# Side-chain requirements for a nanobody against an AsnC-family regulator

A protein surface that mixes charged and nonpolar groups poses an awkward chemical problem: a binder must cover the nonpolar parts without leaving the polar ones stripped of water and unpaired. The site considered here, on an AsnC-family transcriptional regulator from Thermoprotei, was of this kind. It ran from a helix through a short loop into a strand, presenting glutamates, lysines, hydrophobic side chains and exposed backbone. The binder was a nanobody of 122 residues, numbered sequentially rather than by an antibody scheme. All structures and outcomes below came from computation, and none from measurement.

Target sequence: MVEAFVFINTDIGAEDEVLEALTKMPEVKEAMIVYGPYDLVVRIATDTTENLRKIVSDKIRRMQKIRSTTTLIIAKSIIK

Starting binder: QVQLQESGGGLVQAGGSLRLSCAASGNTFNIYLMGWYRQAPGKEREFVASILSSGSIYYADSVKGRFTISRDNAKNTVYLQMNSLKPEDTAVYYCAVWQADYSGGLRLFKYWGQGTQVTVSS

Here is the predicted structure of the unmutated complex.
């Protein structure tokens, strides 16, 4: 299982609309509206790095009102 | 942690109806959204329907007009009424819940049910 954080900027005022669309994706485990240089942070999980890149390019980046995404693939994590 | 228990799946002939239920238990504070997904053999899991705590409802295009989602907030239970069933509706149906945490902004976490089999024969 490969996990990543995807950092998203949206059109002004579109954060809730994008958040709602993200909830429809089975690969999304966690979604956040945040303060700071990004509008949303999303944690996604897939079976391979190749599938992760496809989810970002084919599903997330194609959502209306997303202006940019930045993907950080998780190398190690601690889950309490 | 949220525990989800689905029920109501089974075998039905095309044109028939089924009603799925999913009850949430455990830590059910701040449930933001309850929904249904499905996974047919050899296909990826896909969105079917969701209902927000606000009452807003969303459907996948493939099920609009045939499926109805509802919830009972007192019981933390979501329902999916499936009418005019087709063989292509055959899948394992999964309940999901998104729980909100507002302590540092808005953070949503998803929990999955175990799934219930729906089989629609021609």
């Amino acid at each position: 299982m490969v996990e990543a954080f995807v950092f998203i900027n949206t059109d002004i005022g579109a954060e809730d609309e994008v958040l709602e669309a993200l909830t429809k994706m089975p690969e999304v485990k966690e979604a956040m509206i945040v303060y700071g240089p990004y509008d949303l942070v999303v944690r996604i999980a897939t079976d391979t790095t190749e599938n992760l890149r496809k989810i970002v390019s084919d599903k997330i980046r194609r959502m209306q009102k997303i202006r940019s995404t930045t993907t950080l693939i998780i190398a190690k994590s601690i889950i309490k | 942690q949220v525990q989800l228990q689905e029920s109501g799946g089974g075998l039905v002939q095309a044109g028939g109806s089924l009603r799925l239920s999913c009850a949430a238990s455990g830590n059910t504070f701040n449930i933001y959204l309850m929904g249904w997904y499905r996974q047919a053999p050899g296909k990826e899991r896909e969105f079917v329907a969701s209902i927000l705590s606000s009452g807003s409802i969303y459907y996948a295009d493939s099920v609009k007009g045939r499926f109805t989602i509802s919830r009972d907030n007192a019981k933390n239970t979501v329902y999916l009424q499936m009418n005019s069933l087709k063989p292509e509706d055959t899948a394992v149906y999964y309940c999901a819940v998104w729980q909100a945490d507002y302590s540092g902004g808005l953070r949503l976490f998803k929990y999955w049910g175990q799934g219930t089999q729906v089989t629609v024969s021609s």

In the starting model, the binder's CDR3 loop paired backbone to backbone with the target strand at K29, A31 and I33, while its framework lay against target T23, K24 and P26. At each step, a script made swaps in the running best, initially the starting binder, and the variant was compared with it.

## 1. R107T + F109P

Binder R107 formed a salt bridge with target E30 and lay against M32, while binder F109 also rested on E30. Given these swaps, the binder was predicted to bind far worse, and no reliable pose emerged. Threonine removed the charge, and proline, which restricts the backbone, may have distorted the loop's pairing with the target strand.

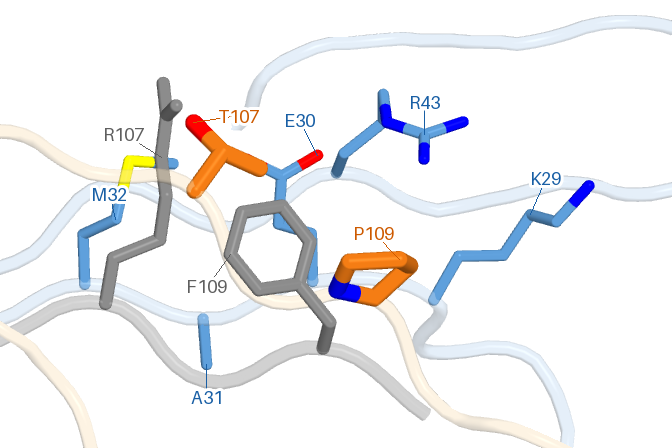
R107T + F109P overlaid on the earlier pose near target E30 and M32, with old side chains gray, new ones orange and target residues blue. Each close-up shows one of several predicted models, with close polar atoms joined by dashes; only those that persist from model to model count as bonds in the text.

## 2. L106Y + F109Y

Binder L106 touched target L19 and I33 and shared a backbone hydrogen bond with I33; binder F109 lay on target E30. With these swaps, the modelled binder bound less readily. Both tyrosines kept the old contacts, although binder L33 lost touch with target T23. The contacts offered little explanation for the decline.

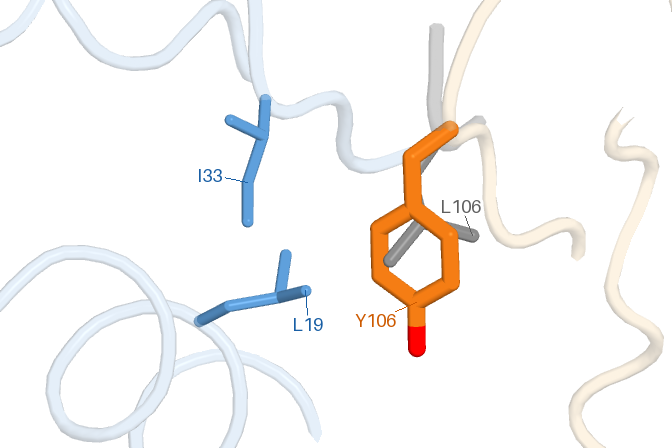
L106Y beside target L19 and I33.

## 3. L106M + L108E + K110I

Binder L106, L108 and K110 bonded through their backbones to target I33, A31 and K29, respectively. Both leucines touched target L19, and the lysine hydrogen-bonded to the backbone of target M25, P26 and V28. The model estimated that the swaps greatly diminished binding, and it settled on no pose. Placing a carboxylate beside a leucine and removing the lysine's amino group were both plausible causes.

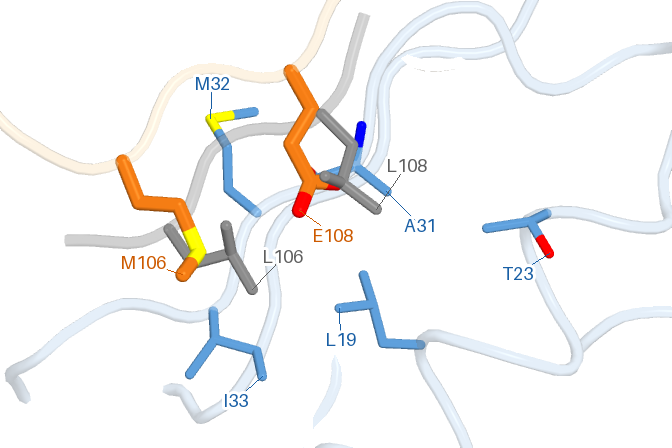
L106M + L108E overlaid on the earlier pose near target L19, A31 and I33.

## 4. Y58H + R107F

Binder Y58 lay against target K24, and binder R107 engaged target E30 and M32. Introducing these swaps sharply decreased predicted affinity and left the pose uncertain. Phenylalanine could offer the glutamate neither a charge nor a conventional hydrogen bond, and the smaller histidine may have covered K24 less well.

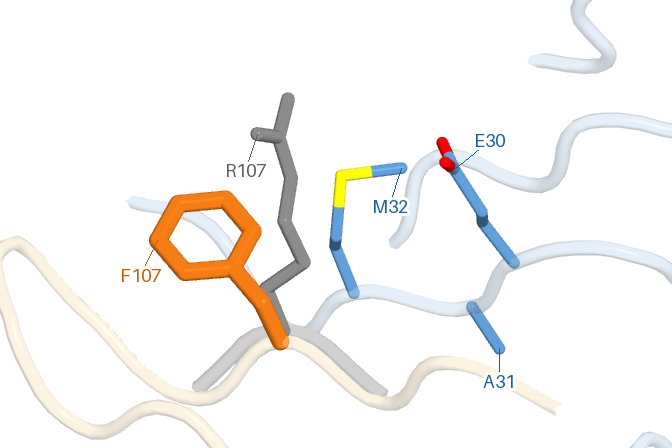
R107F near target E30, A31 and M32.

## 5. S50Q + L52V + S56R

None of these CDR2 residues made a steady contact with the target. When introduced together, the swaps improved predicted binding, and the variant became the running best. Binder Q50 hydrogen-bonded to target T23, R56 formed a salt bridge with target E20, and V52 grazed the same glutamate. Binder Y37 also gained a hydrogen bond to the backbone of target K24. Longer polar side chains apparently reached a helix that the serines could not, though no swap could be credited alone.

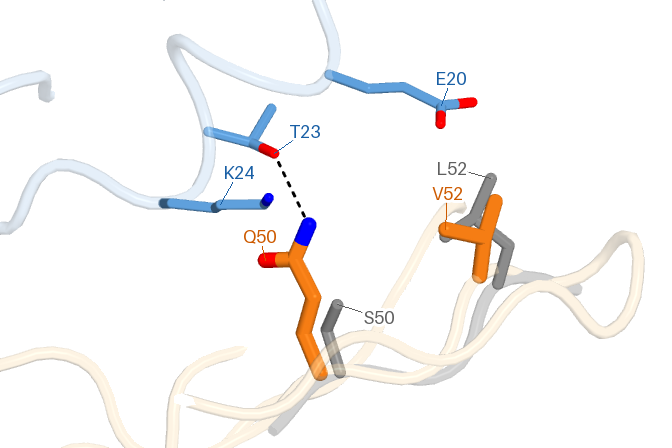
S50Q + L52V beside target E20, T23 and K24.

## 6. Y32D + R56N + R107L

In the running best, binder Y32 hydrogen-bonded to target E20, while binder R56 and R107 formed salt bridges with target E20 and E30, respectively. The swaps made computed binding much weaker, with no dependable pose. Removing both positive charges while adding a negative one near E20 probably suited this glutamate-bearing surface poorly.

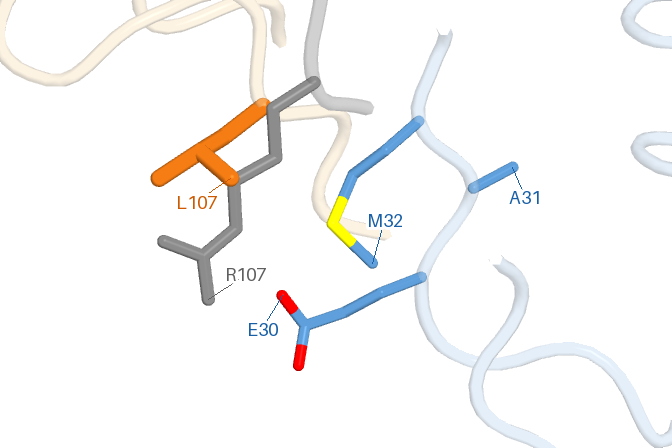
R107L overlaid on the earlier pose near target E30, A31 and M32.

## 7. G104P + L106M

Binder G104 only brushed target Y35, whereas binder L106 contacted target L19 and I33. Given these swaps, the binder was expected to bind about as well, and the running best was retained. P104 made no steady contact, and M106 lost L19 but kept its packing and backbone bond with I33. Binder Q50 gained a hydrogen bond to the backbone of target E20, and binder L108 settled against target A31. Contact between position 106 and L19 thus seemed dispensable.

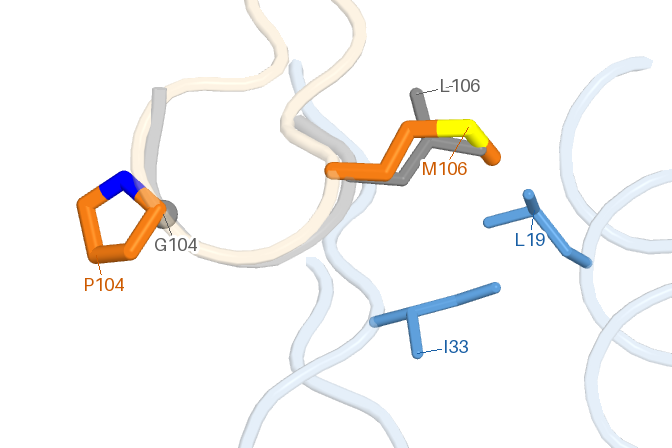
G104P + L106M, with target L19 and I33 drawn.

## 8. R56Q + W98Y + R107N

Binder R56 and R107 paired with target E20 and E30. Binder W98 hydrogen-bonded to the backbone of target T23 and covered T23, V28, K29 and E30. With these swaps, the modelled binder bound less readily. Both salt bridges vanished, with N107 touching only M32, and Y98 held only its T23 contacts. Binder Y58 gained packing on target E20, but Y37 lost its bond to target K24. Reduced charge pairing and a smaller ring probably shared the blame.

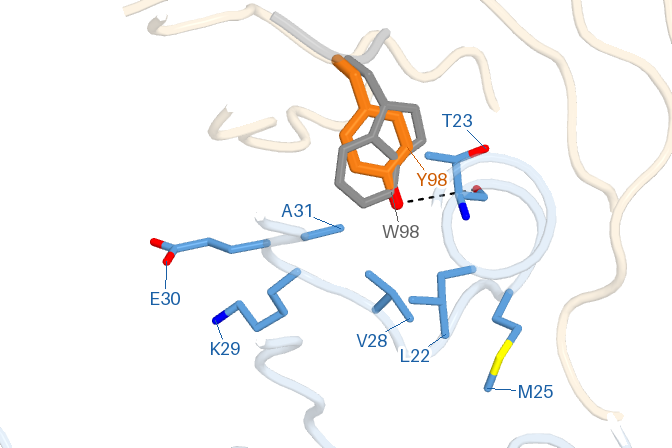
W98Y near target T23, V28, K29 and E30.

## 9. L33R + Y58H

Binder L33 rested on target T23, while binder Y58 hydrogen-bonded to target E20 and lay along K24. The model estimated that the swaps greatly diminished binding, and it found no trustworthy pose. Arginine may have crowded the helix. Y58H had also appeared in step 4, which cast suspicion on it without isolating it.

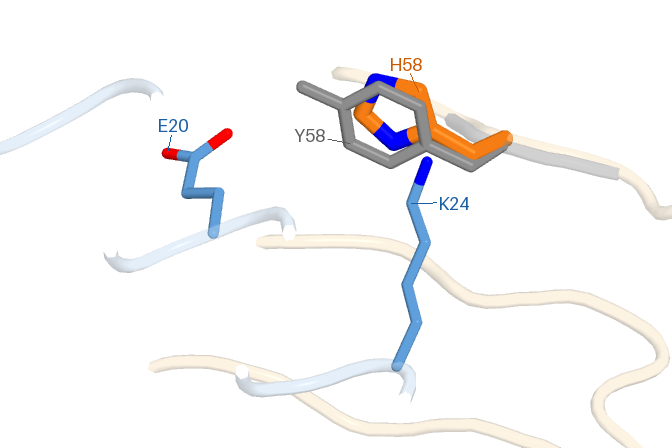
Y58H overlaid on the earlier pose near target E20 and K24.

## 10. F29D + L33S

Binder F29 had no steady target contact, and binder L33 touched target T23. Introducing these swaps increased predicted affinity, and the variant became the running best. Neither new residue steadily contacted the target, but binder Y32 now packed against target T23, and binder Y58 against target E20. The smaller serine may have let these tyrosines approach the helix; any contribution from D29 went unexplained.

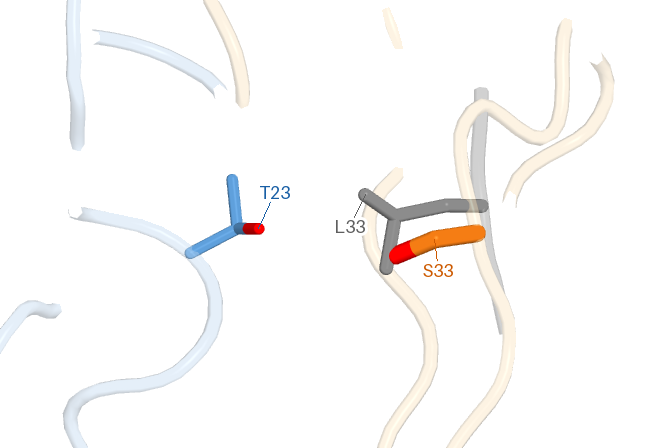
L33S near target T23.

## 11. L108R + F109R

Binder L108 lay on target L19 and shared a backbone bond with A31, while binder F109 rested on target E30. When introduced together, the swaps severely impaired predicted binding. The old contacts persisted and R109 added a salt bridge with E30, although binder L106 lost target L19. The cost of burying a charge beside L19, or repulsion within the now strongly positive loop, may have outweighed the new pairing.

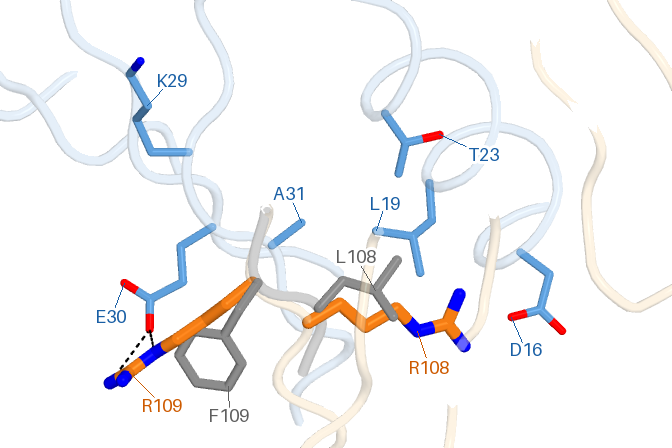
L108R + F109R near target L19, E30 and A31.

## 12. Y32A + G104Y

Binder Y32 hydrogen-bonded to target E20 and packed against T23; binder G104 lightly touched target Y35. The swaps made computed binding much weaker and the pose unreliable. Alanine lacked both the ring and the hydroxyl that had engaged the helix, though added bulk at 104 could also have interfered.

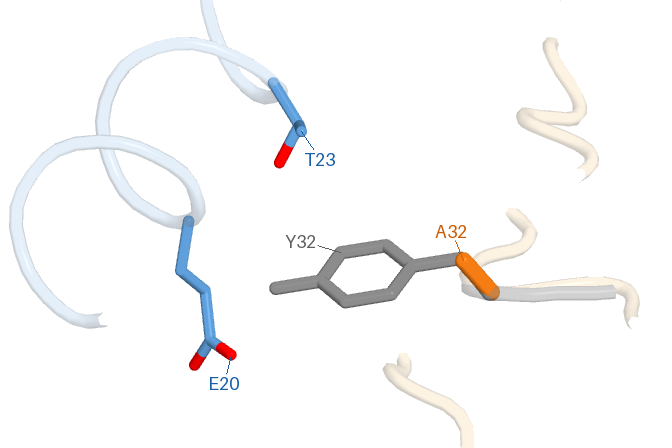
Y32A overlaid on the earlier pose near target E20 and T23.

## 13. Y32L + R56I + K110D

Binder Y32 and R56 both engaged target E20, and binder K110 bonded to the backbone of target M25, P26, V28 and K29. Given these swaps, the binder was predicted to bind far worse, without a settled pose. E20 was offered hydrocarbon in place of polar partners, and aspartate would be expected to repel the backbone carbonyls that had suited lysine.

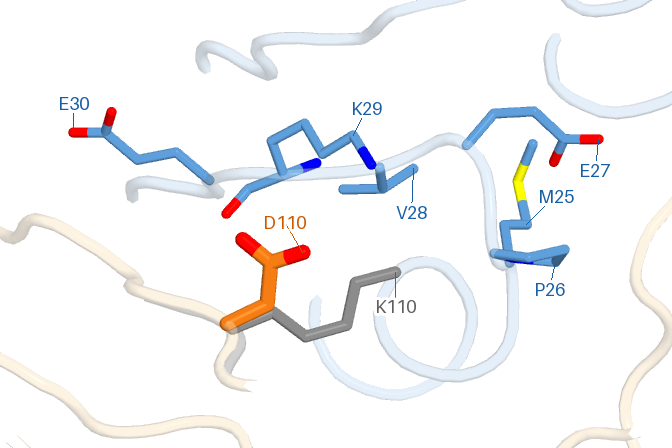
K110D overlaid on the earlier pose near target M25, P26, V28 and K29.

## 14. Y32N + G105R + F109W

Binder Y32 contacted target E20 and T23, G105 made no steady contact, and F109 lay on target E30. With these swaps, the modelled binder bound far less readily. R105 reached target I33 and Y35, W109 stayed on E30, and binder K110 gained packing on target K29, but N32 lost its hold on the helix. The added contacts apparently could not compensate for the missing tyrosine, or carried costs of their own.

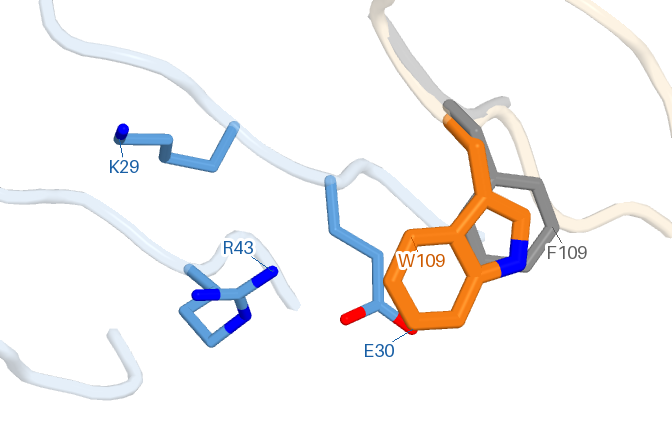
F109W near target K29, E30 and R43.

## 15. Y32M + F109L

Binder Y32 again began against target E20 and T23, and binder F109 against target E30. The model estimated that the swaps greatly diminished binding, and it yielded no credible pose. Methionine could not replace the hydroxyl's bond to E20. Every variant lacking Y32 had fared very poorly, which implicated that residue, although other swaps always accompanied its loss.

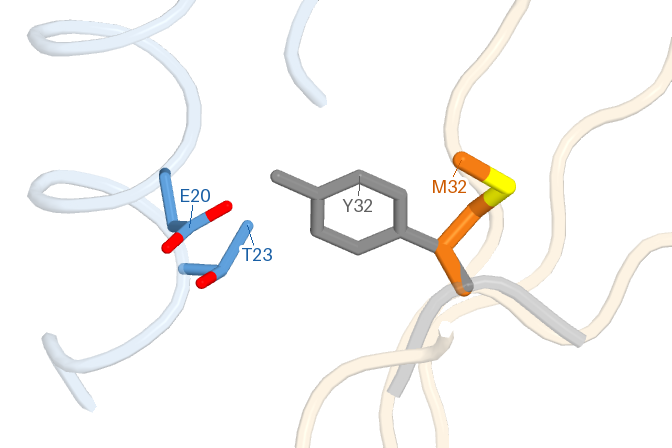
Y32M overlaid on the earlier pose near target E20 and T23.

## 16. L106V + F109I

Binder L106 touched target L19 and I33, and binder F109 lay on target E30. Introducing these swaps increased predicted affinity, and the variant became the running best. V106 kept its packing and backbone bond with I33 but not its contact with L19, and I109 remained on E30. Binder Y37 lost its bond to target K24. The contacts did not explain the gain, but β-branched residues favor extended backbones and may have steadied the strand pairing.

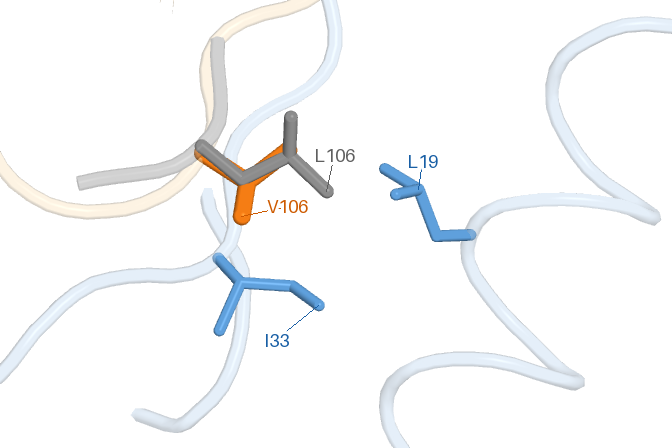
L106V near target L19 and I33.

## 17. W98Y + K110I

Binder W98 spanned target T23, V28, K29 and E30, while the side chain of binder K110 bonded to the backbone of target M25, P26 and V28. When introduced together, the swaps impaired predicted binding. Y98 covered only T23 and V28, its hydrogen bond shifting from the backbone of T23 to that of V28. I110 kept the backbone bond with target K29 and packed against it, but lost the lysine's other bonds. Binder Y37 also lost its packing on target K24. Reduced coverage and unpaired carbonyls were the likely costs.

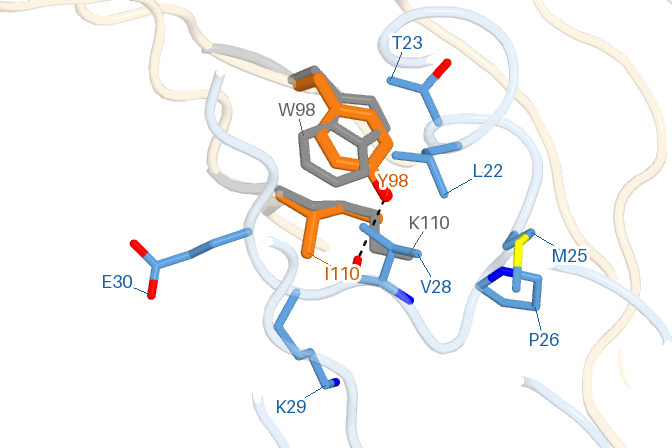
W98Y + K110I near target T23, M25, P26, V28 and K29.

## 18. R56T + R107Y

Binder R56 and R107 formed salt bridges with target E20 and E30, respectively. The swaps left computed binding about the same, and the running best was retained. T56 hardly touched E20, but Y107 hydrogen-bonded to E30 and lay against both E30 and M32, while binder Y37 regained its bond to target K24. Neither salt bridge therefore appeared indispensable. Tyrosine seemed to combine reach with a hydrogen-bond donor, as the earlier replacements at 107 had not.

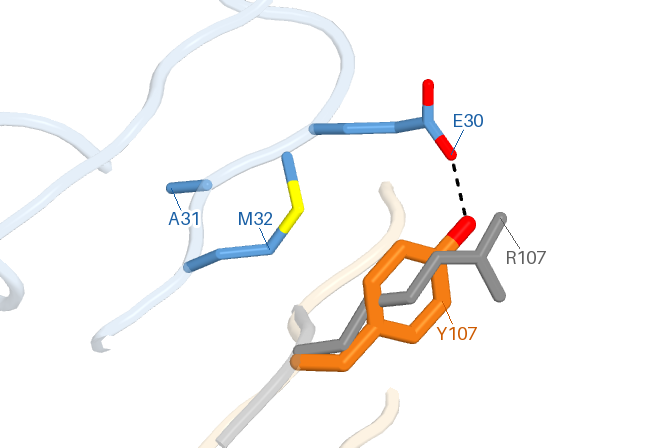
R107Y beside target E30, A31 and M32.

## 19. Q50E + V106F

Binder Q50 hydrogen-bonded to target T23, and binder V106 paired with target I33. Given these swaps, the binder was predicted to bind far worse, and it adopted a different pose. E50 contacted target T48 and T49, while F106 met target R61, T71 and I73. A carboxylate near target E20, or a bulky ring at 106, may have disfavored the original arrangement.

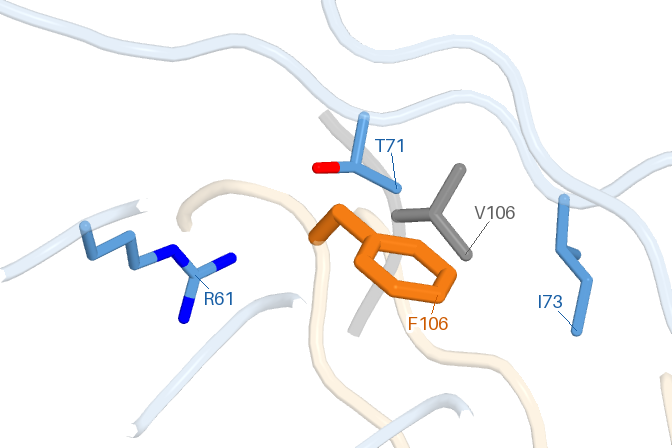
V106F near target R61, T71 and I73, with the old binder overlaid on the new pose.

## The resulting design and the demands of the site

The best design overall came from step 16 and carried F29D + L33S + S50Q + L52V + S56R + L106V + F109I. Its predicted binding was far better than that of the starting binder, and its interface was modelled with confidence.

Final binder: QVQLQESGGGLVQAGGSLRLSCAASGNTDNIYSMGWYRQAPGKEREFVAQIVSSGRIYYADSVKGRFTISRDNAKNTVYLQMNSLKPEDTAVYYCAVWQADYSGGVRLIKYWGQGTQVTVSS

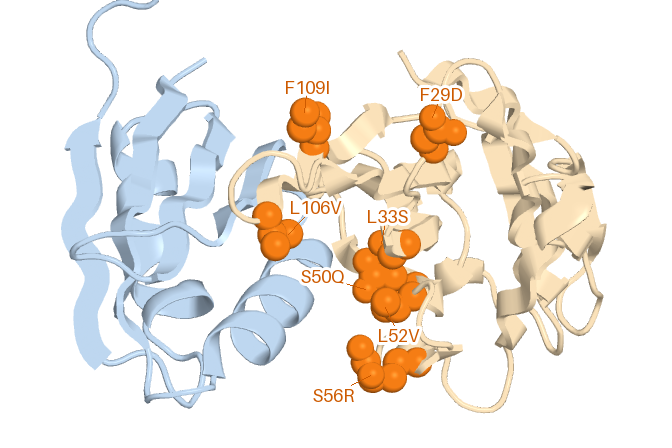
The whole final complex, with the target pale blue, the binder pale orange and side chains that differ from the start shown as orange spheres.

Because swaps always came in groups, preferences at single positions remained inferences. Along the target strand, the predictions favored an extended CDR3 with backbone pairing at binder positions 106, 108 and 110, and moderately sized hydrophobic residues in V106, L108 and I109. Position 107 suited a long hydrogen-bond donor, arginine or tyrosine, facing target E30. Binder W98 supplied a broad ring between helix and strand, and K110 an amino group for the backbone around the target loop. The unaltered framework residues Y37, R45, F47 and W112 lay against target K24 and P26.

At the target helix, the predictions favored tyrosines at binder positions 32 and 58, able both to pack and to hydrogen-bond with E20, together with glutamine at 50 for T23 and a small residue at 33. Arginine at 56 complemented E20 but appeared replaceable. The predictions disfavored variants that lost Y32, Y58, W98 or K110, placed acids near target E20 or its neighboring loop, charged position 108, or put an aromatic ring at 106 or proline at 109.